# Shaping a nanobody against a DUF35 protein

The target was a DUF35 domain-containing protein from Pseudomonadota.

Target sequence: MFVKQCEWISKDALEAMLTIGDTETQCVAFCHPCHMNVGDMLLEPVLAISIKNVAKMAAGSQPYVLRIDDGFVYEILAEVASVEKSLVVAGEITIELDDVLPGDINVGDMISFSCGRLDVIS

Starting nanobody, numbered sequentially rather than by an antibody scheme: QLQLVESGGGLVQAGGSLRLSCTASGSVYKMGWFRQGPGKEREFVASIWWRDGRTYYADSVKGRFTISRDNAKNTLYLQMNSLKSEDTAVYYCAAEARSSTLPGDWHWGKGTRVTVSS

Backbone model:
């Protein structure tokens, strides 16, 4: 995944909104402090904060990362990659949830959830 | 509303050390320190991601300052070593509250003054 666009909120405060993605998928994430440039590769998962409505989905459900109303809220369906690290994968996007997964969730499960914002950890 | 209370500022000689503290009244995603020197704009100093403790530093303080937190006390620290006259500023504690997801919506303390004398 690569930085496709950088829109500064405040250069002095190092606050930016980044468009992250590849040819098929992208998301908009907040980055602070931001030292990223267009074309840089992400080495860390994207962080999802304010997690709500975690639910198990049927095996074989199609992943998505859906931006709501051009805002900061996302609706996500993803495969659990790590319970201990709260990692999920939707296509080529790896997402860390800023919360503990419910106790009955296992690696390989498909889950849906909403989040209030995505952040780039840098 | 989230409240932040700083302490630990004061007068210190160049080359000396000082430790700042800040206690938050509620849940946060990230906390940090900013500073504003005489006649200057407020600038980023350091931040720490609250859940896992990942840290970030401005180049001007890297290697001299250490940010840390105590989750049990909901308290942020800044250990400042090898202080220089250029570090003279009002230091502000800042936090992003878990009650808001608006990007860049920092809550601010009232600040604590640090003066570094030659």
């Amino acid at each position: 995944m690569f930085v496709k666009q950088c829109e500064w909120i405040s250069k002095d405060a190092l606050e930016a909104m980044l468009t992250i993605g590849d040819t098929e998928t992208q998301c908009v994430a907040f980055c602070h402090p931001c030292h990223m440039n267009v074309g840089d590769m992400l080495l860390e998962p994207v962080l999802a904060i304010s997690i709500k409505n975690v639910a198990k989905m049927a095996a074989g459900s199609q992943p998505y990362v859906l931006r709501i109303d051009d805002g900061f809220v996302y609706e996500i369906l993803a495969e659990v990659a790590s319970v201990e690290k709260s990692l999920v994968v939707a296509g080529e996007i790896t997402i860390e949830l800023d919360d503990v997964l419910p106790g009955d969730i296992n690696v390989g499960d498909m889950i849906s959830f909403s989040c209030g914002r995505l952040d780039v950890i840098s | 509303q989230l409240q932040l209370v700083e302490s630990g500022g004061g007068l210190v000689q160049a080359g000396g050390s000082l430790r700042l503290s800040c206690t938050a009244s509620g849940s946060v995603y990230k906390m940090g320190w900013f500073r504003q020197g005489p006649g200057k704009e407020r600038e980023f100093v350091a931040s720490i991601w609250w859940r896992d403790g990942r840290t970030y530093y401005a180049d001007s303080v890297k290697g001299r300052f250490t940010i840390s937190r105590d989750n049990a006390k909901n308290t942020l620290y800044l250990q400042m070593n090898s202080l220089k006259s250029e570090d003279t500023a009002v230091y502000y504690c800042a936090a992003e509250a878990r009650s808001s997801t608006l990007p860049g919506d920092w809550h601010w303390g009232k600040g604590t003054r640090v003066t570094v004398s030659s």

Every structure and every verdict on binding here came from prediction, not measurement.

## Around target H32 and P33

The first trial made four changes to the binder: S47W, W49V, R54I and Y56D. S47 had grazed target H32 and P33, and W49 had rested on target L47 and D119. R54 had formed a salt bridge with target E96 and touched target I121, while Y56 had lain against target P33 and S122.

The modelled interface deteriorated sharply, leaving no reliable pose. Losing two aromatic rings and a charge pair was a plausible cause, though no single change could be blamed.

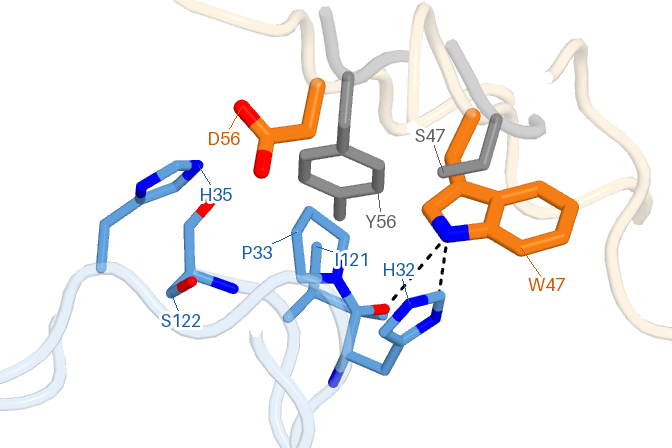
Y56D and S47W near target H32, P33, I121 and S122, with old side chains in gray, new ones in orange and target residues in blue. Here and below, any dashes link polar atoms that lie close in one sampled model; the text goes by what most predictions agree on, which may be fewer bonds.

The second trial paired K30V with G104E. Binder K30 had hydrogen-bonded to the backbone and side chain of target H32, and G104 had just reached target E15 and F30. Again the modelled interface deteriorated severely, and the binder could not be placed with confidence. A valine side chain cannot make those hydrogen bonds, and the glutamate may have been repelled by target E15.

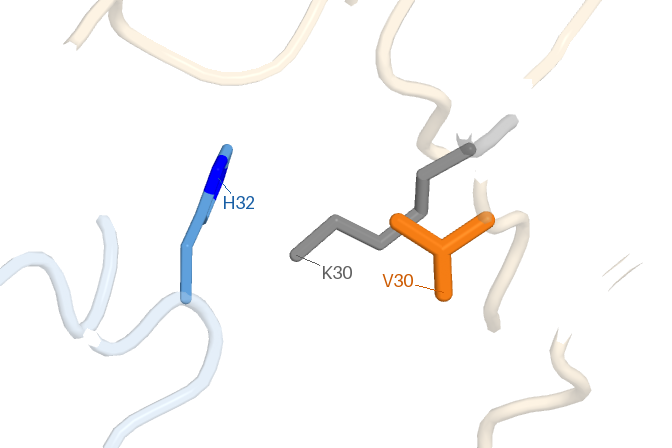
K30V beside target H32.

Next came S47D alone, at the serine that lightly touched target H32 and P33. The modelled interface deteriorated and the pose became uncertain, so the starting sequence remained the working design. Perhaps the aspartate was partly shielded from water without a good partner for its charge.

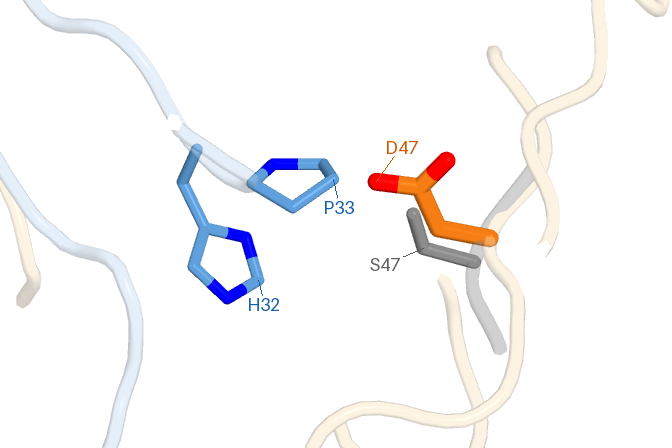
S47D beside target H32 and P33.

## The loops facing target I49, F30 and R117

The fourth trial, Y29R, replaced a tyrosine that lay against target I49 and hydrogen-bonded to the backbone of target S50. The modelled interface improved, and Y29R entered the working design.

R29 kept the contact with target I49. Elsewhere, binder F34 met target A13 and binder E43 met target D12, although K30 lost its hydrogen bonds to target H32. Arginine may have suited the acidic surface around target D98, but it also sat near the positive target R117, so the contacts did not fully explain the gain.

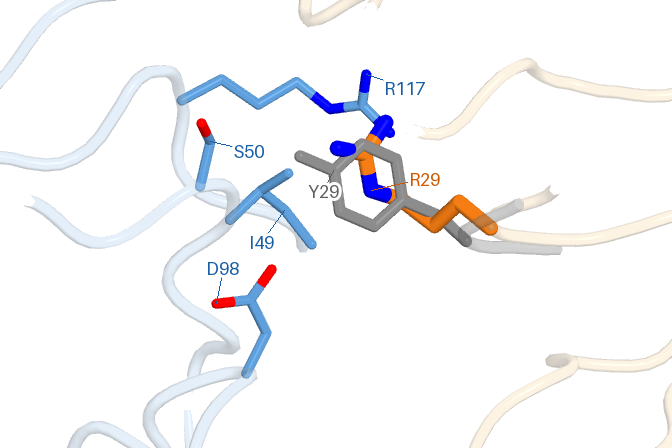
Y29R among target I49, S50, D98 and R117.

Y56A and P103Y followed. Binder Y56 had covered target P33, I121 and S122, while P103 had nestled against target M17, F30 and F72. A large deterioration of the modelled interface resulted.

A56 reached only target P33, and Y103 lay on target I9, F30 and R117. Binder T101 lost its contact with target G116 and its backbone hydrogen bond to target R117. Alanine may have covered too little surface, or the bulky tyrosine may have displaced the loop.

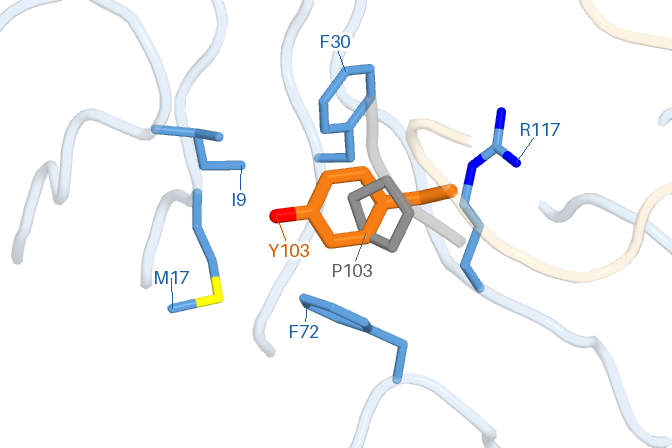
P103Y with target I9, M17, F30, F72 and R117.

The sixth trial combined K30T, S47F, E96Y and W106Q. Binder K30 had sat near target R117, with which binder E96 formed a salt bridge. S47 had skimmed target H32 and P33, and W106 had leaned on target H32 while hydrogen-bonding to target E15. The modelled interface held roughly steady, and the changes were not kept.

T30 hydrogen-bonded to target H32, and F47 settled against target H32 and P33. Y96 touched target F30 and H32, and both it and Q106 hydrogen-bonded to target E15. These contacts may have offset the loss of the salt bridge and of contacts with target D12 and A13.

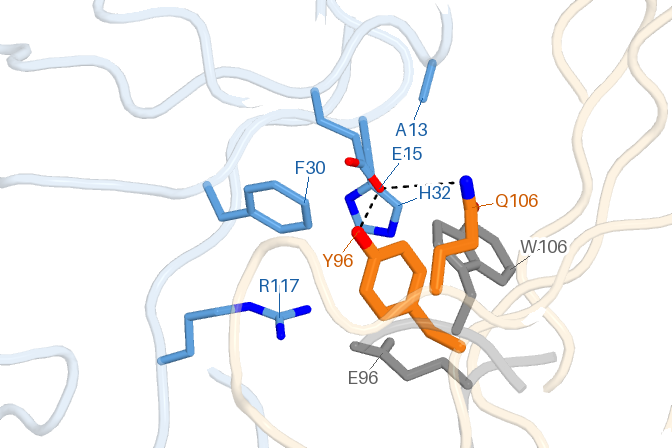
Binder changes E96Y and W106Q near target E15, F30, H32 and R117.

R29W, P103S, G104T and W106D made up the seventh trial. R29 had touched target I49, and P103 had sat against target M17, F30 and F72. G104 had brushed target E15 and F30, while W106 had engaged target E15 and H32.

The modelled interface deteriorated greatly, with no dependable pose to inspect. Serine may have been a poor match for the hydrophobic patch, and aspartate for the acidic target E15, but the effects could not be separated.

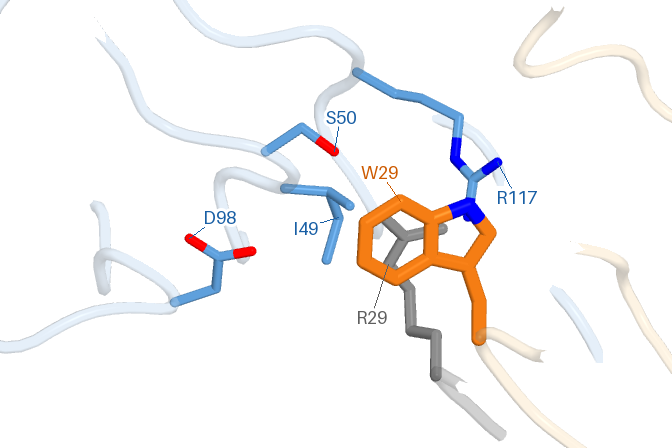
R29W among target I49, S50, D98 and R117.

## Along the target strand from G116 to S122

The eighth trial introduced V28I, K30R, W49R and W50I. Binder V28 and W50 had made no lasting contact with the target. K30 had been close to target R117, and W49 had rested on target L47 and I49. The modelled interface improved, and all four changes were carried forward.

R30 hydrogen-bonded to the backbone of target H32 and R49 lay against target I121, while I28 and I50 found no steady partners. Binder R54 switched its salt bridge from target E96 to target E44, and binder R98 gained one with target D98. Extra positive charge plausibly suited this acidic surface, though no change was tested alone.

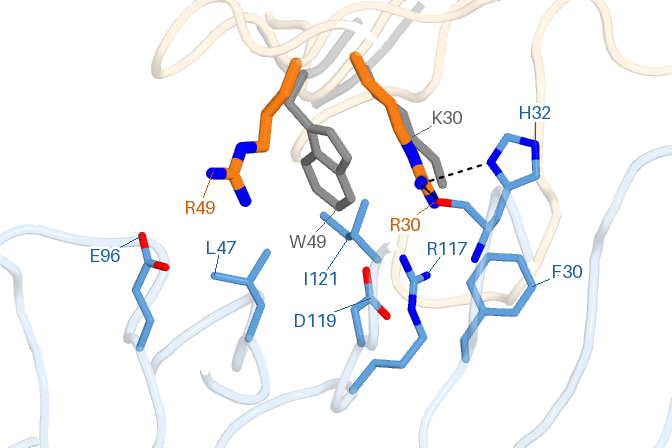
K30R and W49R with target H32, L47, E96, R117 and I121.

Y56Q and T101E came next. Y56 had contacted target P33 and I121, and T101 had touched target G116 while making a backbone hydrogen bond to target R117. The modelled interface deteriorated markedly.

E101 kept both contacts and added a salt bridge with target K52. Q56 still met target P33 and hydrogen-bonded to the backbone of target S122, but no longer reached target I121. These contacts did not account for so large a decline, although the missing aromatic ring and the added negative charge were both suspects.

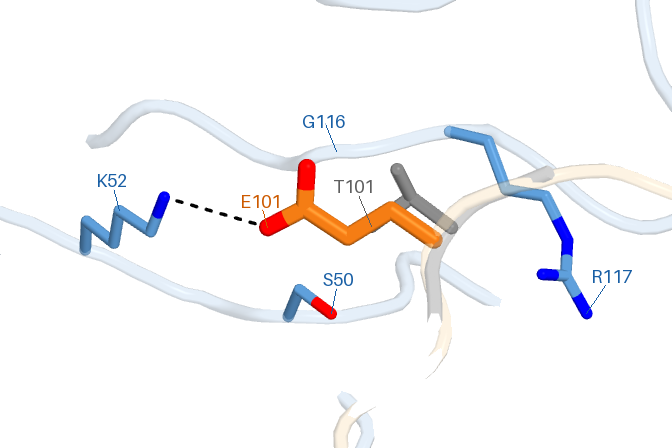
T101E beside target S50, K52, G116 and R117.

The tenth trial, L102E, changed a leucine that only grazed target R117. The modelled interface was essentially unchanged, and leucine stayed. E102 made only glancing contact with target F72 and R117, suggesting that this side chain contributed little.

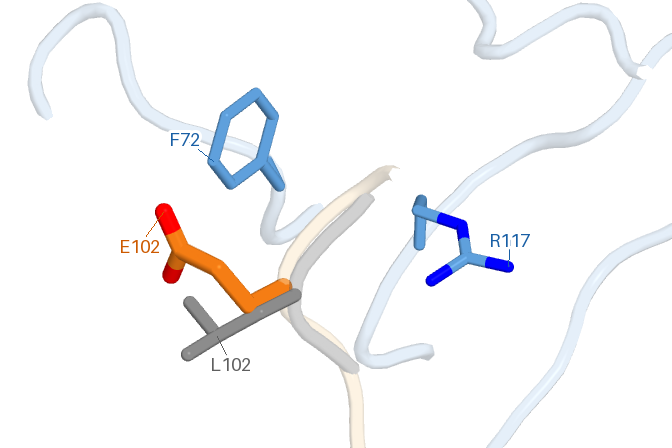
L102E near target F72 and R117.

L102E was then tried with R49Y, which replaced the arginine lying on target I121. The modelled interface neither improved nor deteriorated appreciably, so neither change was adopted. Y49 touched target L47 and I121, E102 made a backbone hydrogen bond to target R117, and binder R54 returned from target E44 to target E96. Tyrosine could apparently supply packing comparable to that of arginine's long side chain.

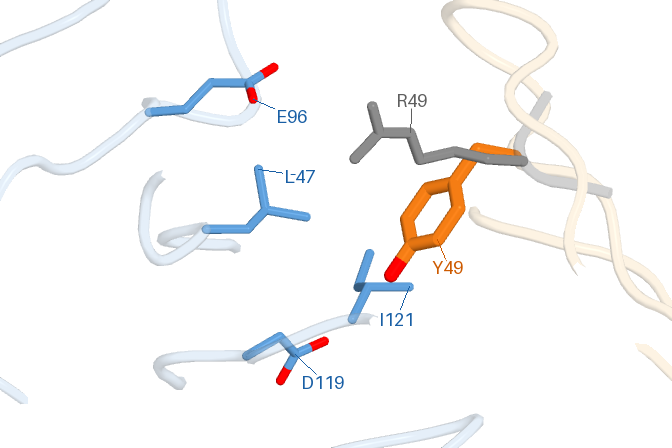
R49Y among target L47, E96, D119 and I121.

The twelfth trial joined R30Q with L102R. R30 had hydrogen-bonded to the backbone of target H32, and L102 had brushed target R117. Little changed in the modelled interface, and the working design stood.

Q30 barely reached target H32, R102 barely reached target R117, and binder Y56 lost contact with target I121. The hydrogen bond from position 30 seemed dispensable here, perhaps because glutamine also removed a repulsion with target R117.

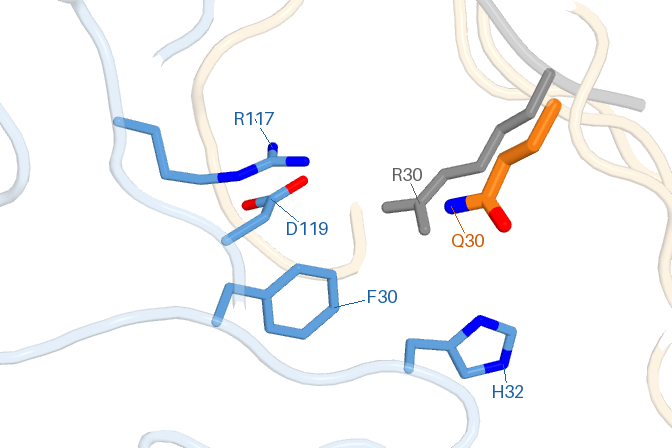
R30Q near target F30, H32, R117 and D119.

## The acidic patch at target E96 and D98

In the thirteenth trial, R51W replaced an arginine that formed salt bridges with target E96 and D98. The modelled interface deteriorated. W51 lay against target L47 instead, and binder R98 also lost its salt bridge with target D98. Hydrophobic packing was apparently no substitute for charge pairing at this patch.

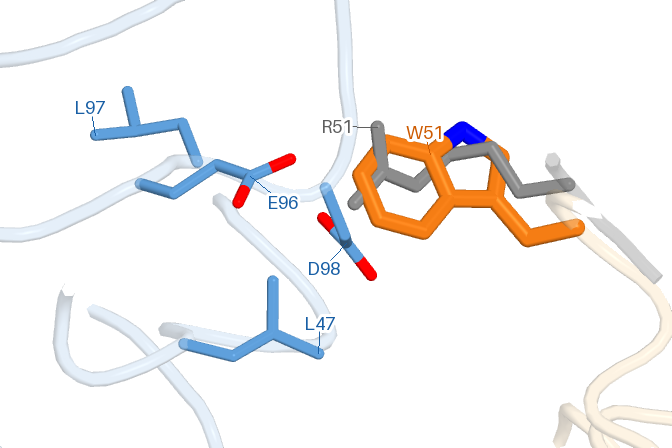
R51W with target L47, E96, L97 and D98.

S47G and R49P then altered a serine that skimmed target P33 and the arginine resting on target I121. With this pair, too, the modelled interface deteriorated.

Neither new residue held a contact with the target. Binder R51 and R98 lost their salt bridges with target D98, and R30 lost its hydrogen bond to target H32. Glycine and proline both tend to disrupt strands, so they may have unsettled the segment that positioned R51.

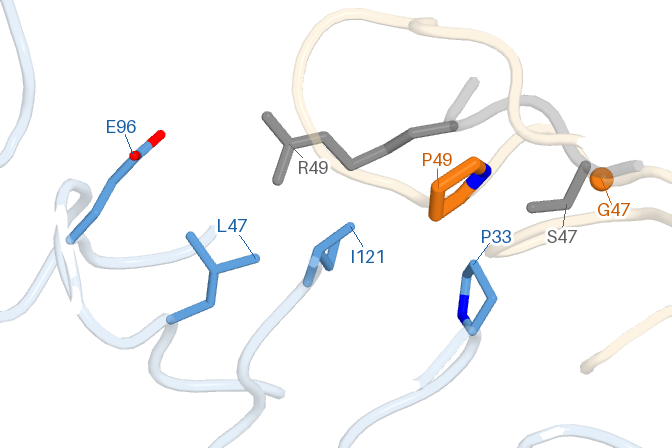
R49P and S47G near target P33, L47, E96 and I121.

## From target E15 across to S50

The fifteenth trial brought G104R and W106K. G104 had only brushed target E15 and F30, while W106 had hydrogen-bonded to target E15 and leaned on target H32. The modelled interface improved, and both changes joined the working design.

Each new residue formed a salt bridge with target E15, and R104 also stretched across target I9 and F30. Farther away, binder R49 gained a salt bridge with target E96. Charge pairing probably helped, which would fit the declines seen when G104E or W106D was present, although neither position was ever changed alone.

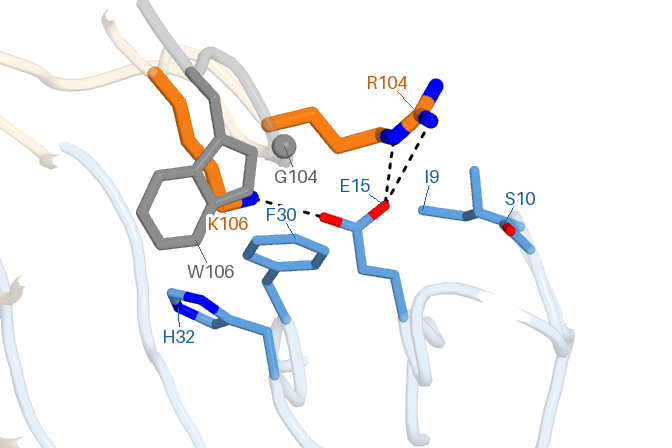
G104R and W106K with target I9, S10, E15, F30 and H32.

The sixteenth trial combined R30N, R51W, R54N and S100W. R30 had hydrogen-bonded to target H32 and touched target I121. R51 had paired with target E96 and D98 and hydrogen-bonded to target S86 and the backbone of target L97. R54 had formed a salt bridge with target E44, and S100 a backbone hydrogen bond with target S50.

The modelled interface deteriorated steeply, no trustworthy pose emerged, and the changes were dropped. Removing three arginines probably spoiled the match to the acidic surface, and R51W had already been unfavorable alone.

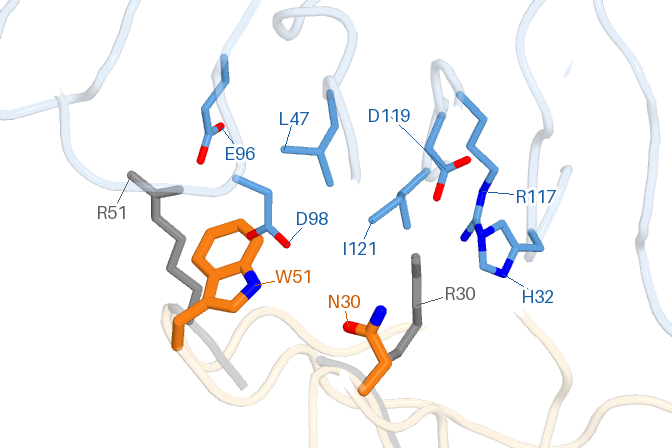
R51W and R30N, laid onto the working design's pose, near target H32, L47, E96, D98 and I121.

## What this target wants from a binder

The best design came from the fifteenth trial and carried V28I, Y29R, K30R, W49R, W50I, G104R and W106K. Its modelled interface was confidently predicted and had improved greatly over the start.

Final sequence: QLQLVESGGGLVQAGGSLRLSCTASGSIRRMGWFRQGPGKEREFVASIRIRDGRTYYADSVKGRFTISRDNAKNTLYLQMNSLKSEDTAVYYCAAEARSSTLPRDKHWGKGTRVTVSS

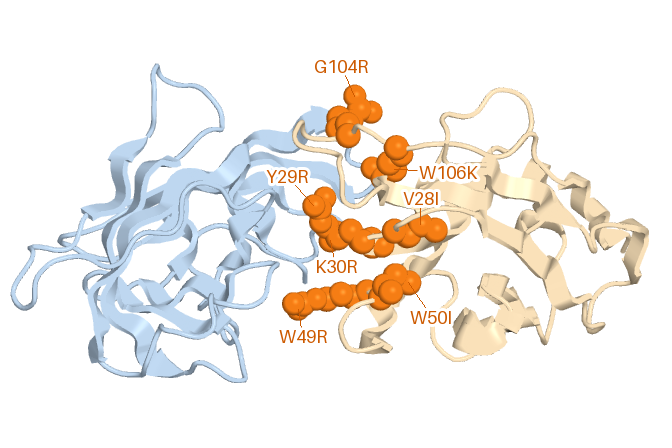
The final complex, with the target in pale blue, the binder in pale orange and side chains that differ from the start as orange spheres.

The predictions favored long, positive side chains facing the target's acidic residues. Single changes supported arginine at binder position 51, paired with target E96 and D98, and at position 29, which finally lay on target I49 and bridged to target D98. R104 and K106 were favored as a pair opposite target E15. Binder R49 and R54 added salt bridges with target E96 and E44.

Packing and backbone contacts completed the modelled interface. Binder Y56 covered target P33, I121 and S122, and P103 sat against target F30, F72 and R117. Every trial that replaced either fared much worse, always alongside other changes, so keeping the tyrosine and proline looked prudent. Binder residues 100 to 102 made backbone hydrogen bonds to target S50 and R117, and binder F44, never varied, lay on target A13, L14 and P33.

Position 102 accepted either charge, and positions 30 and 49 allowed some variety. The predictions disfavored aspartate at 47 and tryptophan at 51, along with combinations that put glycine and proline at 47 and 49 or an acidic residue at 56, 101, 104 or 106.